Reading a nanobody interface with a ThiS family protein

The starting design is a nanobody (VHH) that sits against strands and adjoining loops of its target, a ThiS family protein from Thalassoglobus.

Starting design: QVQLVESGGGLVQPGGSLRLSCAASGFTFSIYYMAWFRQAPGKEREGVSWLIIRGGSTTYVDSVKDRFTISRHNANNTVYLQMNMLKPEDTAIYYCAALVFIREGGDLHYEMYWGQGTQVTVSS

Target: MPQIKVEFFGVPRLKAKVPFTHVEAGNVTEMLNALVREVPEFTQACVDEGQLSSECLLSINGVQFTRDVSTPLREGDEVLILSADVGG

A model of the two together, with the target as the first chain:
Amino acid sequence: MPQIKVEFFGVPRLKAKVPFTHVEAGNVTEMLNALVREVPEFTQACVDEGQLSSECLLSINGVQFTRDVSTPLREGDEVLILSADVGG
Amino acid sequence: QVQLVESGGGLVQPGGSLRLSCAASGFTFSIYYMAWFRQAPGKEREGVSWLIIRGGSTTYVDSVKDRFTISRHNANNTVYLQMNMLKPEDTAIYYCAALVFIREGGDLHYEMYWGQGTQVTVSS
């Protein structure tokens, strides 16, 4: 299972209460599921029915936005979850 | 420091088009994304479209998807918002924004910089 660094900024950072965490995930779906255990307040606030809230943006390695939960992740990928609004 | 200057706003009829421009200057090397936000009268400022500088990836709020296109031309630090099929609901002050990446001692920090805004009015 790929090890992924997940970083948070804005409202996601406030909800996660940590600047980052690490999870094992091969795609965004698996990452969001793993975050339930690691950062439960973030997932309660920002993830609904396996989808990231429309108030959040997700980028991979500083180059790719995605909202597609089937998007693959690879060992060492860095995911950034941040506010889509003026939260901060 | 990053400075942002918007232009291209104006009055247009429903169904019309406008193209907004935002020129970034100053310390632009560390810009993570450039974006457009808007604020309609009596409402909070909301995000409209985002473009990651390094990879060119874009995303949009659902209400403008397929009508608005964010782009970056000729590898300069200017982004555009092409707005087609404009509706009265798109009336707002449109702000350019840049999210600047700051790394301090291994910690990742971001700061948001804003332009002054340009008025877009969609009215018959």

Numbering runs sequentially along each chain, without an antibody scheme. All structures and outcomes here come from a predictive model, and none is confirmed by experiment.

In the binder's CDR2, Ile52 lies along target residues Gly62 to Phe65, with binder Trp50, Arg54, Ser57 and Thr59 around it. In CDR1, Tyr32 hydrogen-bonds to target Ser59 and Tyr33 rests on target Leu82. From CDR3, Leu99 and Tyr110 meet target Phe9, while framework residues Phe37, Arg45 and Trp114 gather at target Val86. Each trial alters the incumbent, the best design so far.

1. Q: What does F29D do in CDR1? A: Predicted affinity is essentially unchanged, and the starting design remains the incumbent. Neither phenylalanine nor aspartate keeps a steady hold on the target, which may be why trading an aromatic ring for a charge matters so little here.

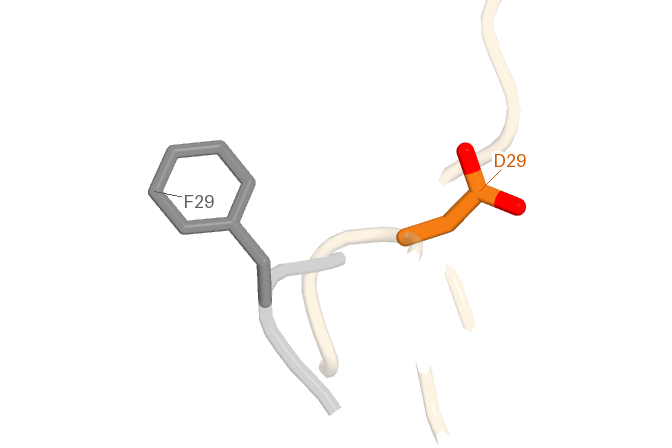
F29D, with the old binder laid onto the new pose, the old side chain gray and the new one orange; target residues, blue in close-ups, are too distant to appear. The close-ups each come from a single predicted structure, whose polar contacts are dashed; the text goes by what most predictions agree on, which may be fewer bonds.

2. Q: How do L51I and G55S fare together in CDR2? A: They come out far behind in the prediction. Binder Leu51 only grazes target Phe65, as binder Gly55 does target Val63, yet the variant cannot be placed reliably. Such light contacts hardly explain the loss. Altered loop shape might, and either substitution could be responsible.

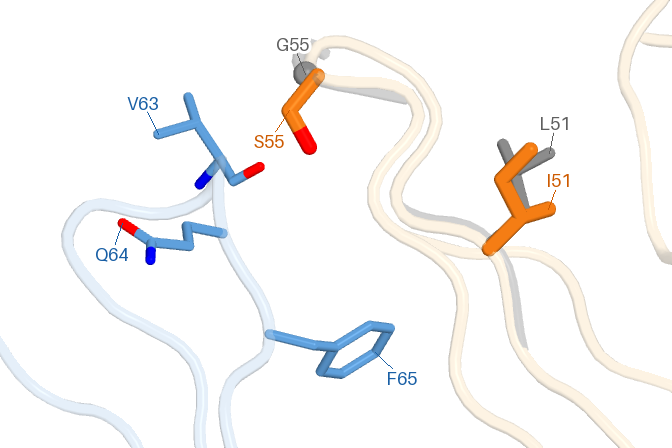
L51I and G55S on the earlier pose, beside target Val63, Gln64 and Phe65.

3. Q: What follows from Y32K in CDR1 with T59Y in CDR2? A: The predicted effect is strongly negative, leaving no trustworthy pose. In the incumbent, Tyr32 bonds to target Ser59 and touches target Gly62 and Leu80, while binder Thr59 meets target Phe65. Lysine may replace the ring poorly, or the new tyrosine may crowd its site.

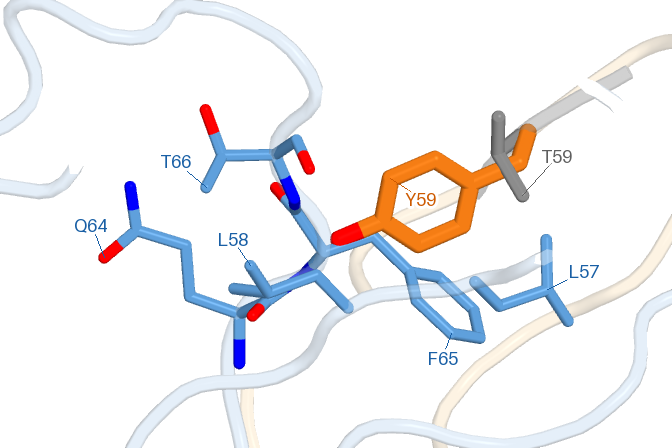
T59Y on the earlier pose, near target Leu57, Gln64 and Phe65.

4. Q: Suppose L51I is paired with R54V, also in CDR2? A: The variant is far inferior by the score, and its placement is uncertain. Binder Arg54 leans on target Val63, a reach that short valine may lack. L51I is shared with trial 2, which makes it a suspect, but it is not tested alone.

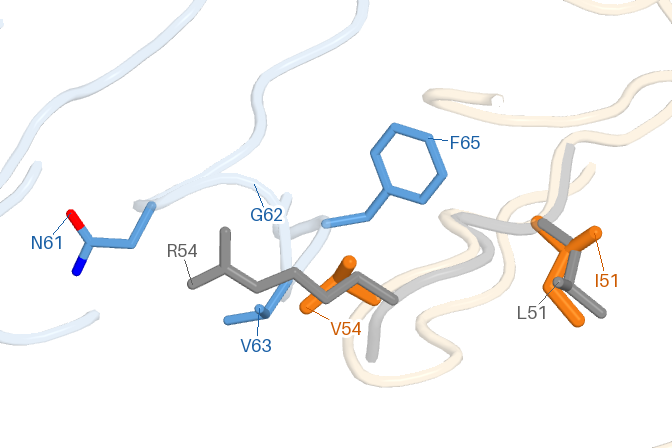
L51I and R54V on the earlier pose, with target Asn61, Gly62, Val63 and Phe65.

5. Q: What about S30N in CDR1 with I52L in CDR2? A: Predicted affinity increases greatly, and both substitutions enter the incumbent. Binder position 30 has no lasting contact before or after. Leu52 keeps isoleucine's contacts along target Gly62 to Phe65 and adds target Ser59. Leucine branches farther from the backbone and may fit this surface more closely, though the pairing prevents giving it sole credit.

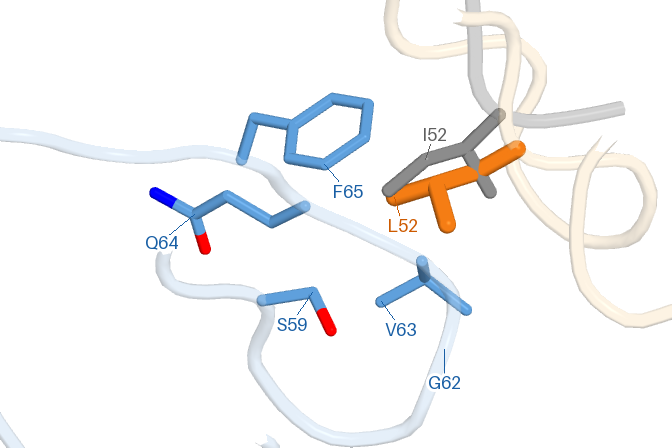
I52L against target Ser59, Gly62, Val63, Gln64 and Phe65.

6. Q: How does F101L in CDR3 compare? A: It comes out ahead in the prediction and is carried forward. Neither the aromatic ring nor the smaller leucine touches the target consistently, so the contacts do not explain the gain.

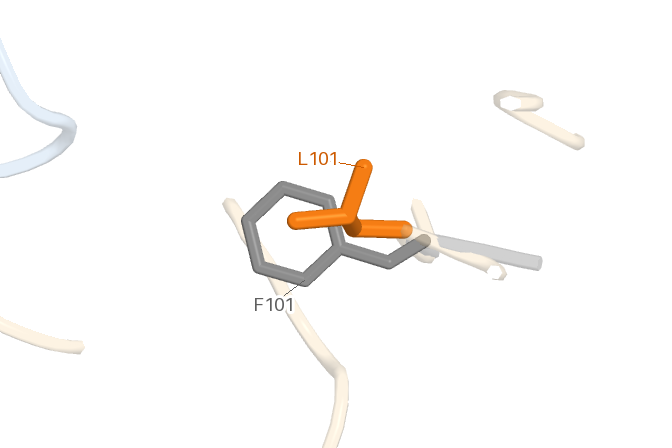
F101L, with no target residue near enough to draw.

7. Q: What happens with L52V in CDR2? A: Predicted affinity decreases sharply. Binder Leu52 spans target Gly62 to Phe65, whereas the valine variant finds no convincing placement. Valine is shorter and, like the original isoleucine, branches next to the backbone. This single substitution suggests that hydrophobicity is not enough here without the reach and shape to match.

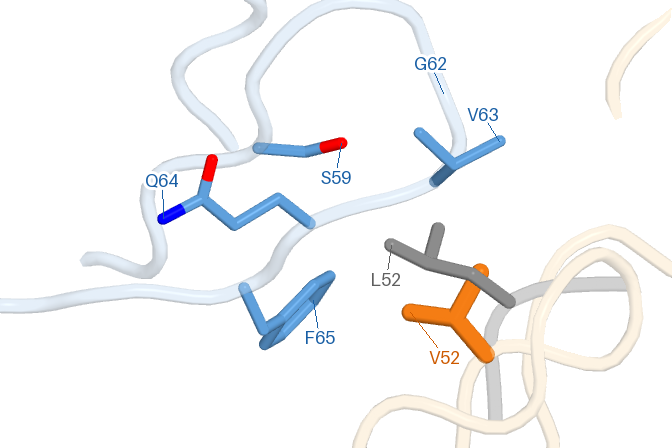
L52V beside target Ser59 and Gly62 to Phe65.

8. Q: And G55L, alone in CDR2? A: It is expected to hurt considerably. Binder Gly55 just brushes target Gly62 and Val63, while leucine settles against that valine. Binder Arg45 gains a salt bridge to target Asp85, but binder Leu99 loses target Phe9. New contacts therefore need not improve a design. Glycine may permit a backbone turn that other residues strain.

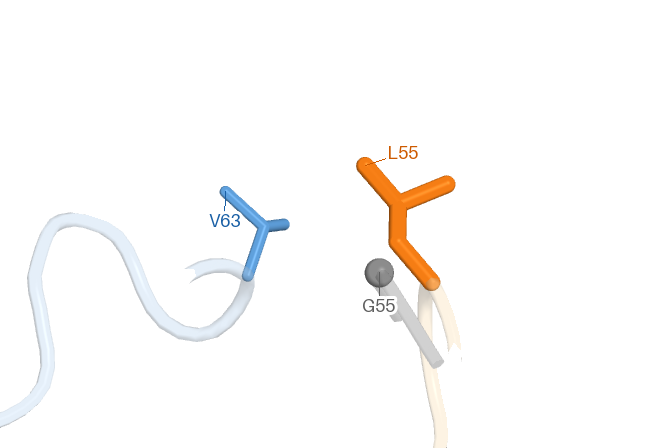
G55L next to target Val63.

9. Q: What comes of Y33A in CDR1 with I102T in CDR3? A: The pair is superior by the score and joins the incumbent. Ala33 gives up tyrosine's contact with target Leu82, and binder position 102 has no stable contact either way. Binder Trp50 now reaches target Leu82 and exchanges packing against target Ala84 for a hydrogen bond to its backbone. Removing the tyrosine ring may make room for the tryptophan, although I102T could also contribute.

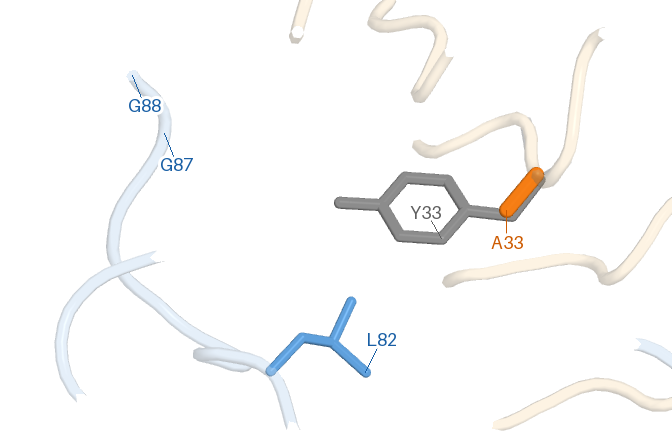
Y33A with target Leu82, Gly87 and Gly88.

10. Q: Where do G55N and T58S, both in CDR2, leave the design? A: It falls far behind in the prediction. Unlike the lightly touching glycine, Asn55 presses on target Val63 and hydrogen-bonds to its backbone, while Ser58 loses threonine's faint contact with target Phe65. The binder shifts, its Arg103 gaining a salt bridge to target Glu7 as its Tyr32 loses target Leu80 and a bond to target Gly62. Local gains seem to cost the wider fit.

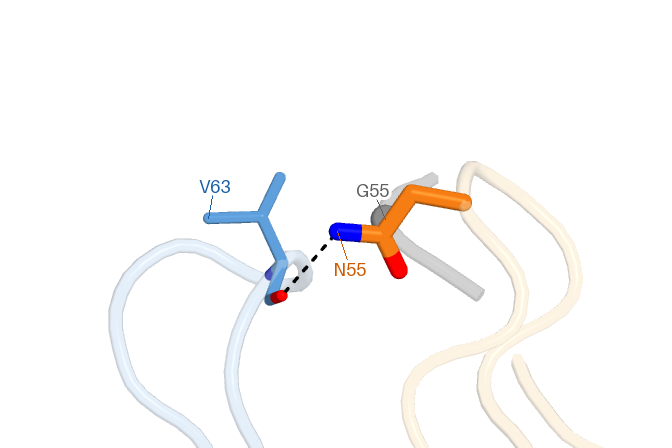
G55N alongside target Val63.

11. Q: What is the effect of Y32L in CDR1 with R54T in CDR2? A: Predicted affinity decreases greatly, and no dependable pose emerges. Leucine cannot supply the side-chain hydrogen bonding of Tyr32, which bonds to target Ser59 and the Gly62 backbone. Threonine may also fall short of target Val63, where arginine rests. The two costs cannot be separated.

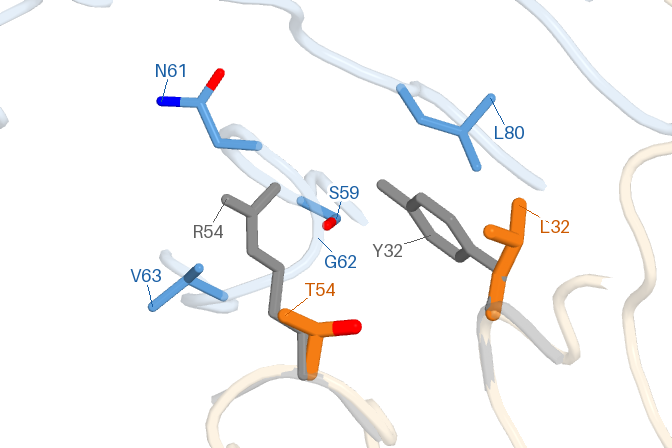
Y32L and R54T on the earlier pose, near target Ser59, Gly62, Val63 and Leu80.

12. Q: How about L52T in CDR2 with Y110H in CDR3? A: By the score this is much inferior, with the binder's position unresolved. Threonine puts a short polar group where leucine covers target Ser59 and Gly62 to Phe65. Histidine shortens a side chain that bonds to target Glu7 and lies against target Phe9 and Leu80. Either change could plausibly loosen the fit.

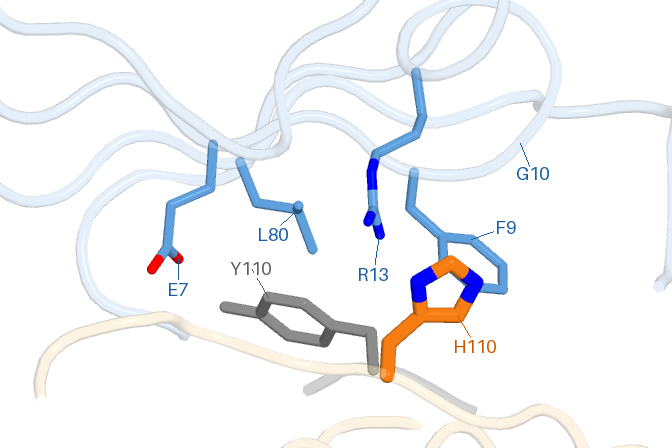
Y110H on the earlier pose, with target Glu7, Phe9 and Leu80.

13. Q: What if CDR3 takes Y110R and M112H? A: The predicted effect is large and negative. Arg110 trades tyrosine's packing for salt bridges to target Glu7 and Glu78, but approaches the like charge of target Lys5. His112 keeps methionine's contact with target Phe9 and adds target Gly10 and Arg13. The pose moves, and binder Tyr32 loses its bond to target Ser59. The new charge pairs apparently fail to repay these disruptions.

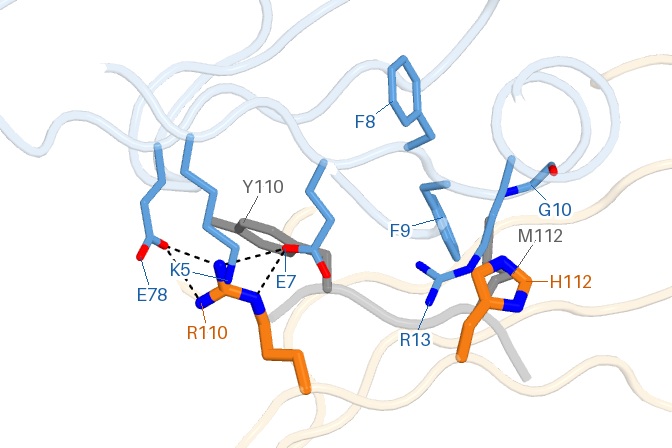
Y110R and M112H, with the old binder laid onto the new pose, near target Lys5, Glu7, Phe9, Arg13 and Glu78.

14. Q: How does CDR2 respond to R54H with G55E? A: The pair is expected to hurt badly, and the model cannot settle on a placement. In the incumbent, Arg54 rests on target Val63 and Gly55 skims target Gly62 and Val63. Losing glycine's flexibility would fit the serine, leucine and asparagine results, though losing arginine or adding negative charge may matter too.

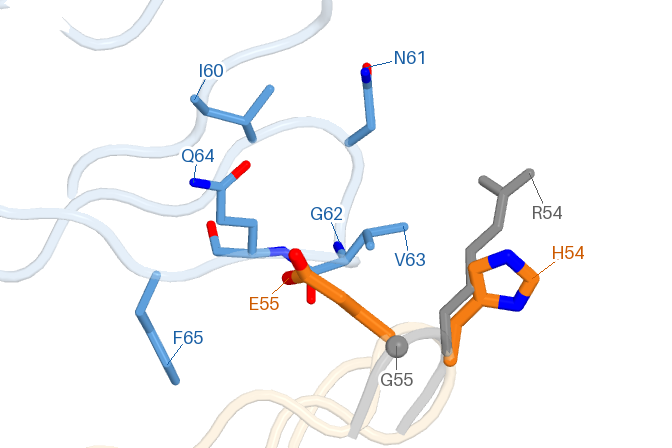
R54H and G55E on the earlier pose, along target Ile60 to Phe65.

15. Q: What results from Y32I in CDR1 with Y110F in CDR3? A: The variant comes out far behind in the prediction, without a credible pose. Both replacements are hydrophobic but lack the hydroxyl of tyrosine. Binder Tyr32 bonds to target Ser59 and Gly62, and binder Tyr110 to target Glu7, so lost hydrogen bonds are a likely cause. The lost ring at position 32 is another candidate.

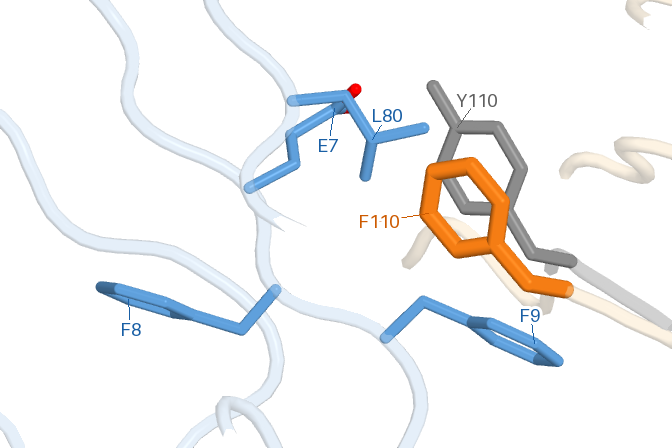
Y110F on the earlier pose, beside target Glu7, Phe8, Phe9 and Leu80.

16. Q: What do W50I and S57I do in CDR2? A: Predicted affinity decreases steeply, and the complex has no reliable arrangement. Binder Trp50 covers target Leu57, Phe65 and Leu82 and bonds to the backbone of target Ala84. Binder Ser57 touches target Gln64 and bonds to the backbone of target Phe65. Isoleucine offers neither a broad ring nor a small polar side chain, so both sites may suffer.

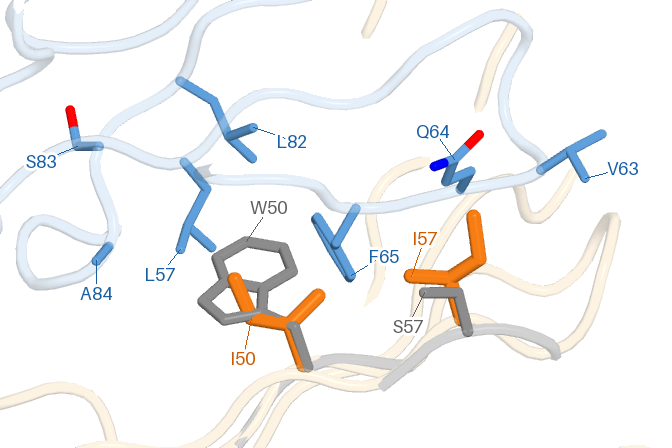
W50I and S57I on the earlier pose, with target Leu57, Gln64, Phe65, Leu82 and Ala84.

The best design overall is the incumbent from trial 9, carrying S30N, Y33A, I52L, F101L and I102T. It comes out far ahead of the start in the prediction, with a confidently modelled interface.

Final design: QVQLVESGGGLVQPGGSLRLSCAASGFTFNIYAMAWFRQAPGKEREGVSWLLIRGGSTTYVDSVKDRFTISRHNANNTVYLQMNMLKPEDTAIYYCAALVLTREGGDLHYEMYWGQGTQVTVSS

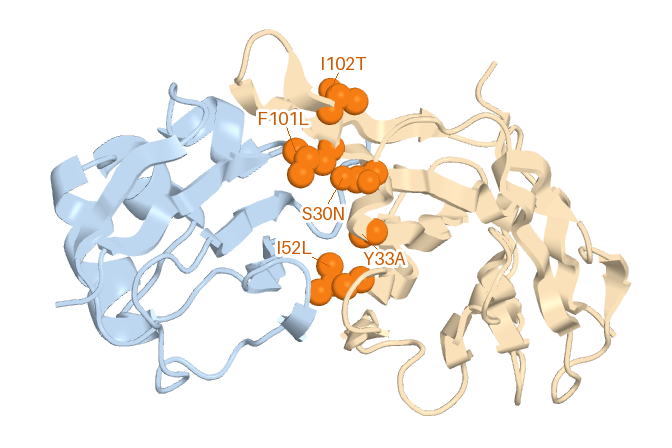
The final complex, with the target pale blue, the binder pale orange and side chains that differ from the start as orange spheres.

The predictions favor a binder whose CDR2 fits closely around target Phe65. That means leucine at 52 along target Ser59 and Gly62 to Phe65, a broad tryptophan at 50 over the neighboring hydrophobic patch, a small hydrogen-bonding serine at 57 and glycine at 55. Binder Arg54 and Thr59 complete this surface. They also favor tyrosines at binder positions 32 and 110, each combining ring packing with hydrogen bonding, the first at target Ser59 and the second at target Glu7. Binder Leu99 and Met112 cover target Phe9, and binder Phe37 meets target Asp85 and Val86. Smaller residues at binder positions 33, 101 and 102 accompany predicted gains despite making no steady contact.

The predictions argue against shortening binder Leu52 or replacing binder Gly55, both supported by single substitutions. With less certainty, because the evidence comes from pairs, they disfavor replacing the binder's interface tyrosines, Trp50, Leu51, Arg54, Ser57 or Thr59. They also disfavor extra salt bridges or hydrogen bonds that come at the price of the existing fit.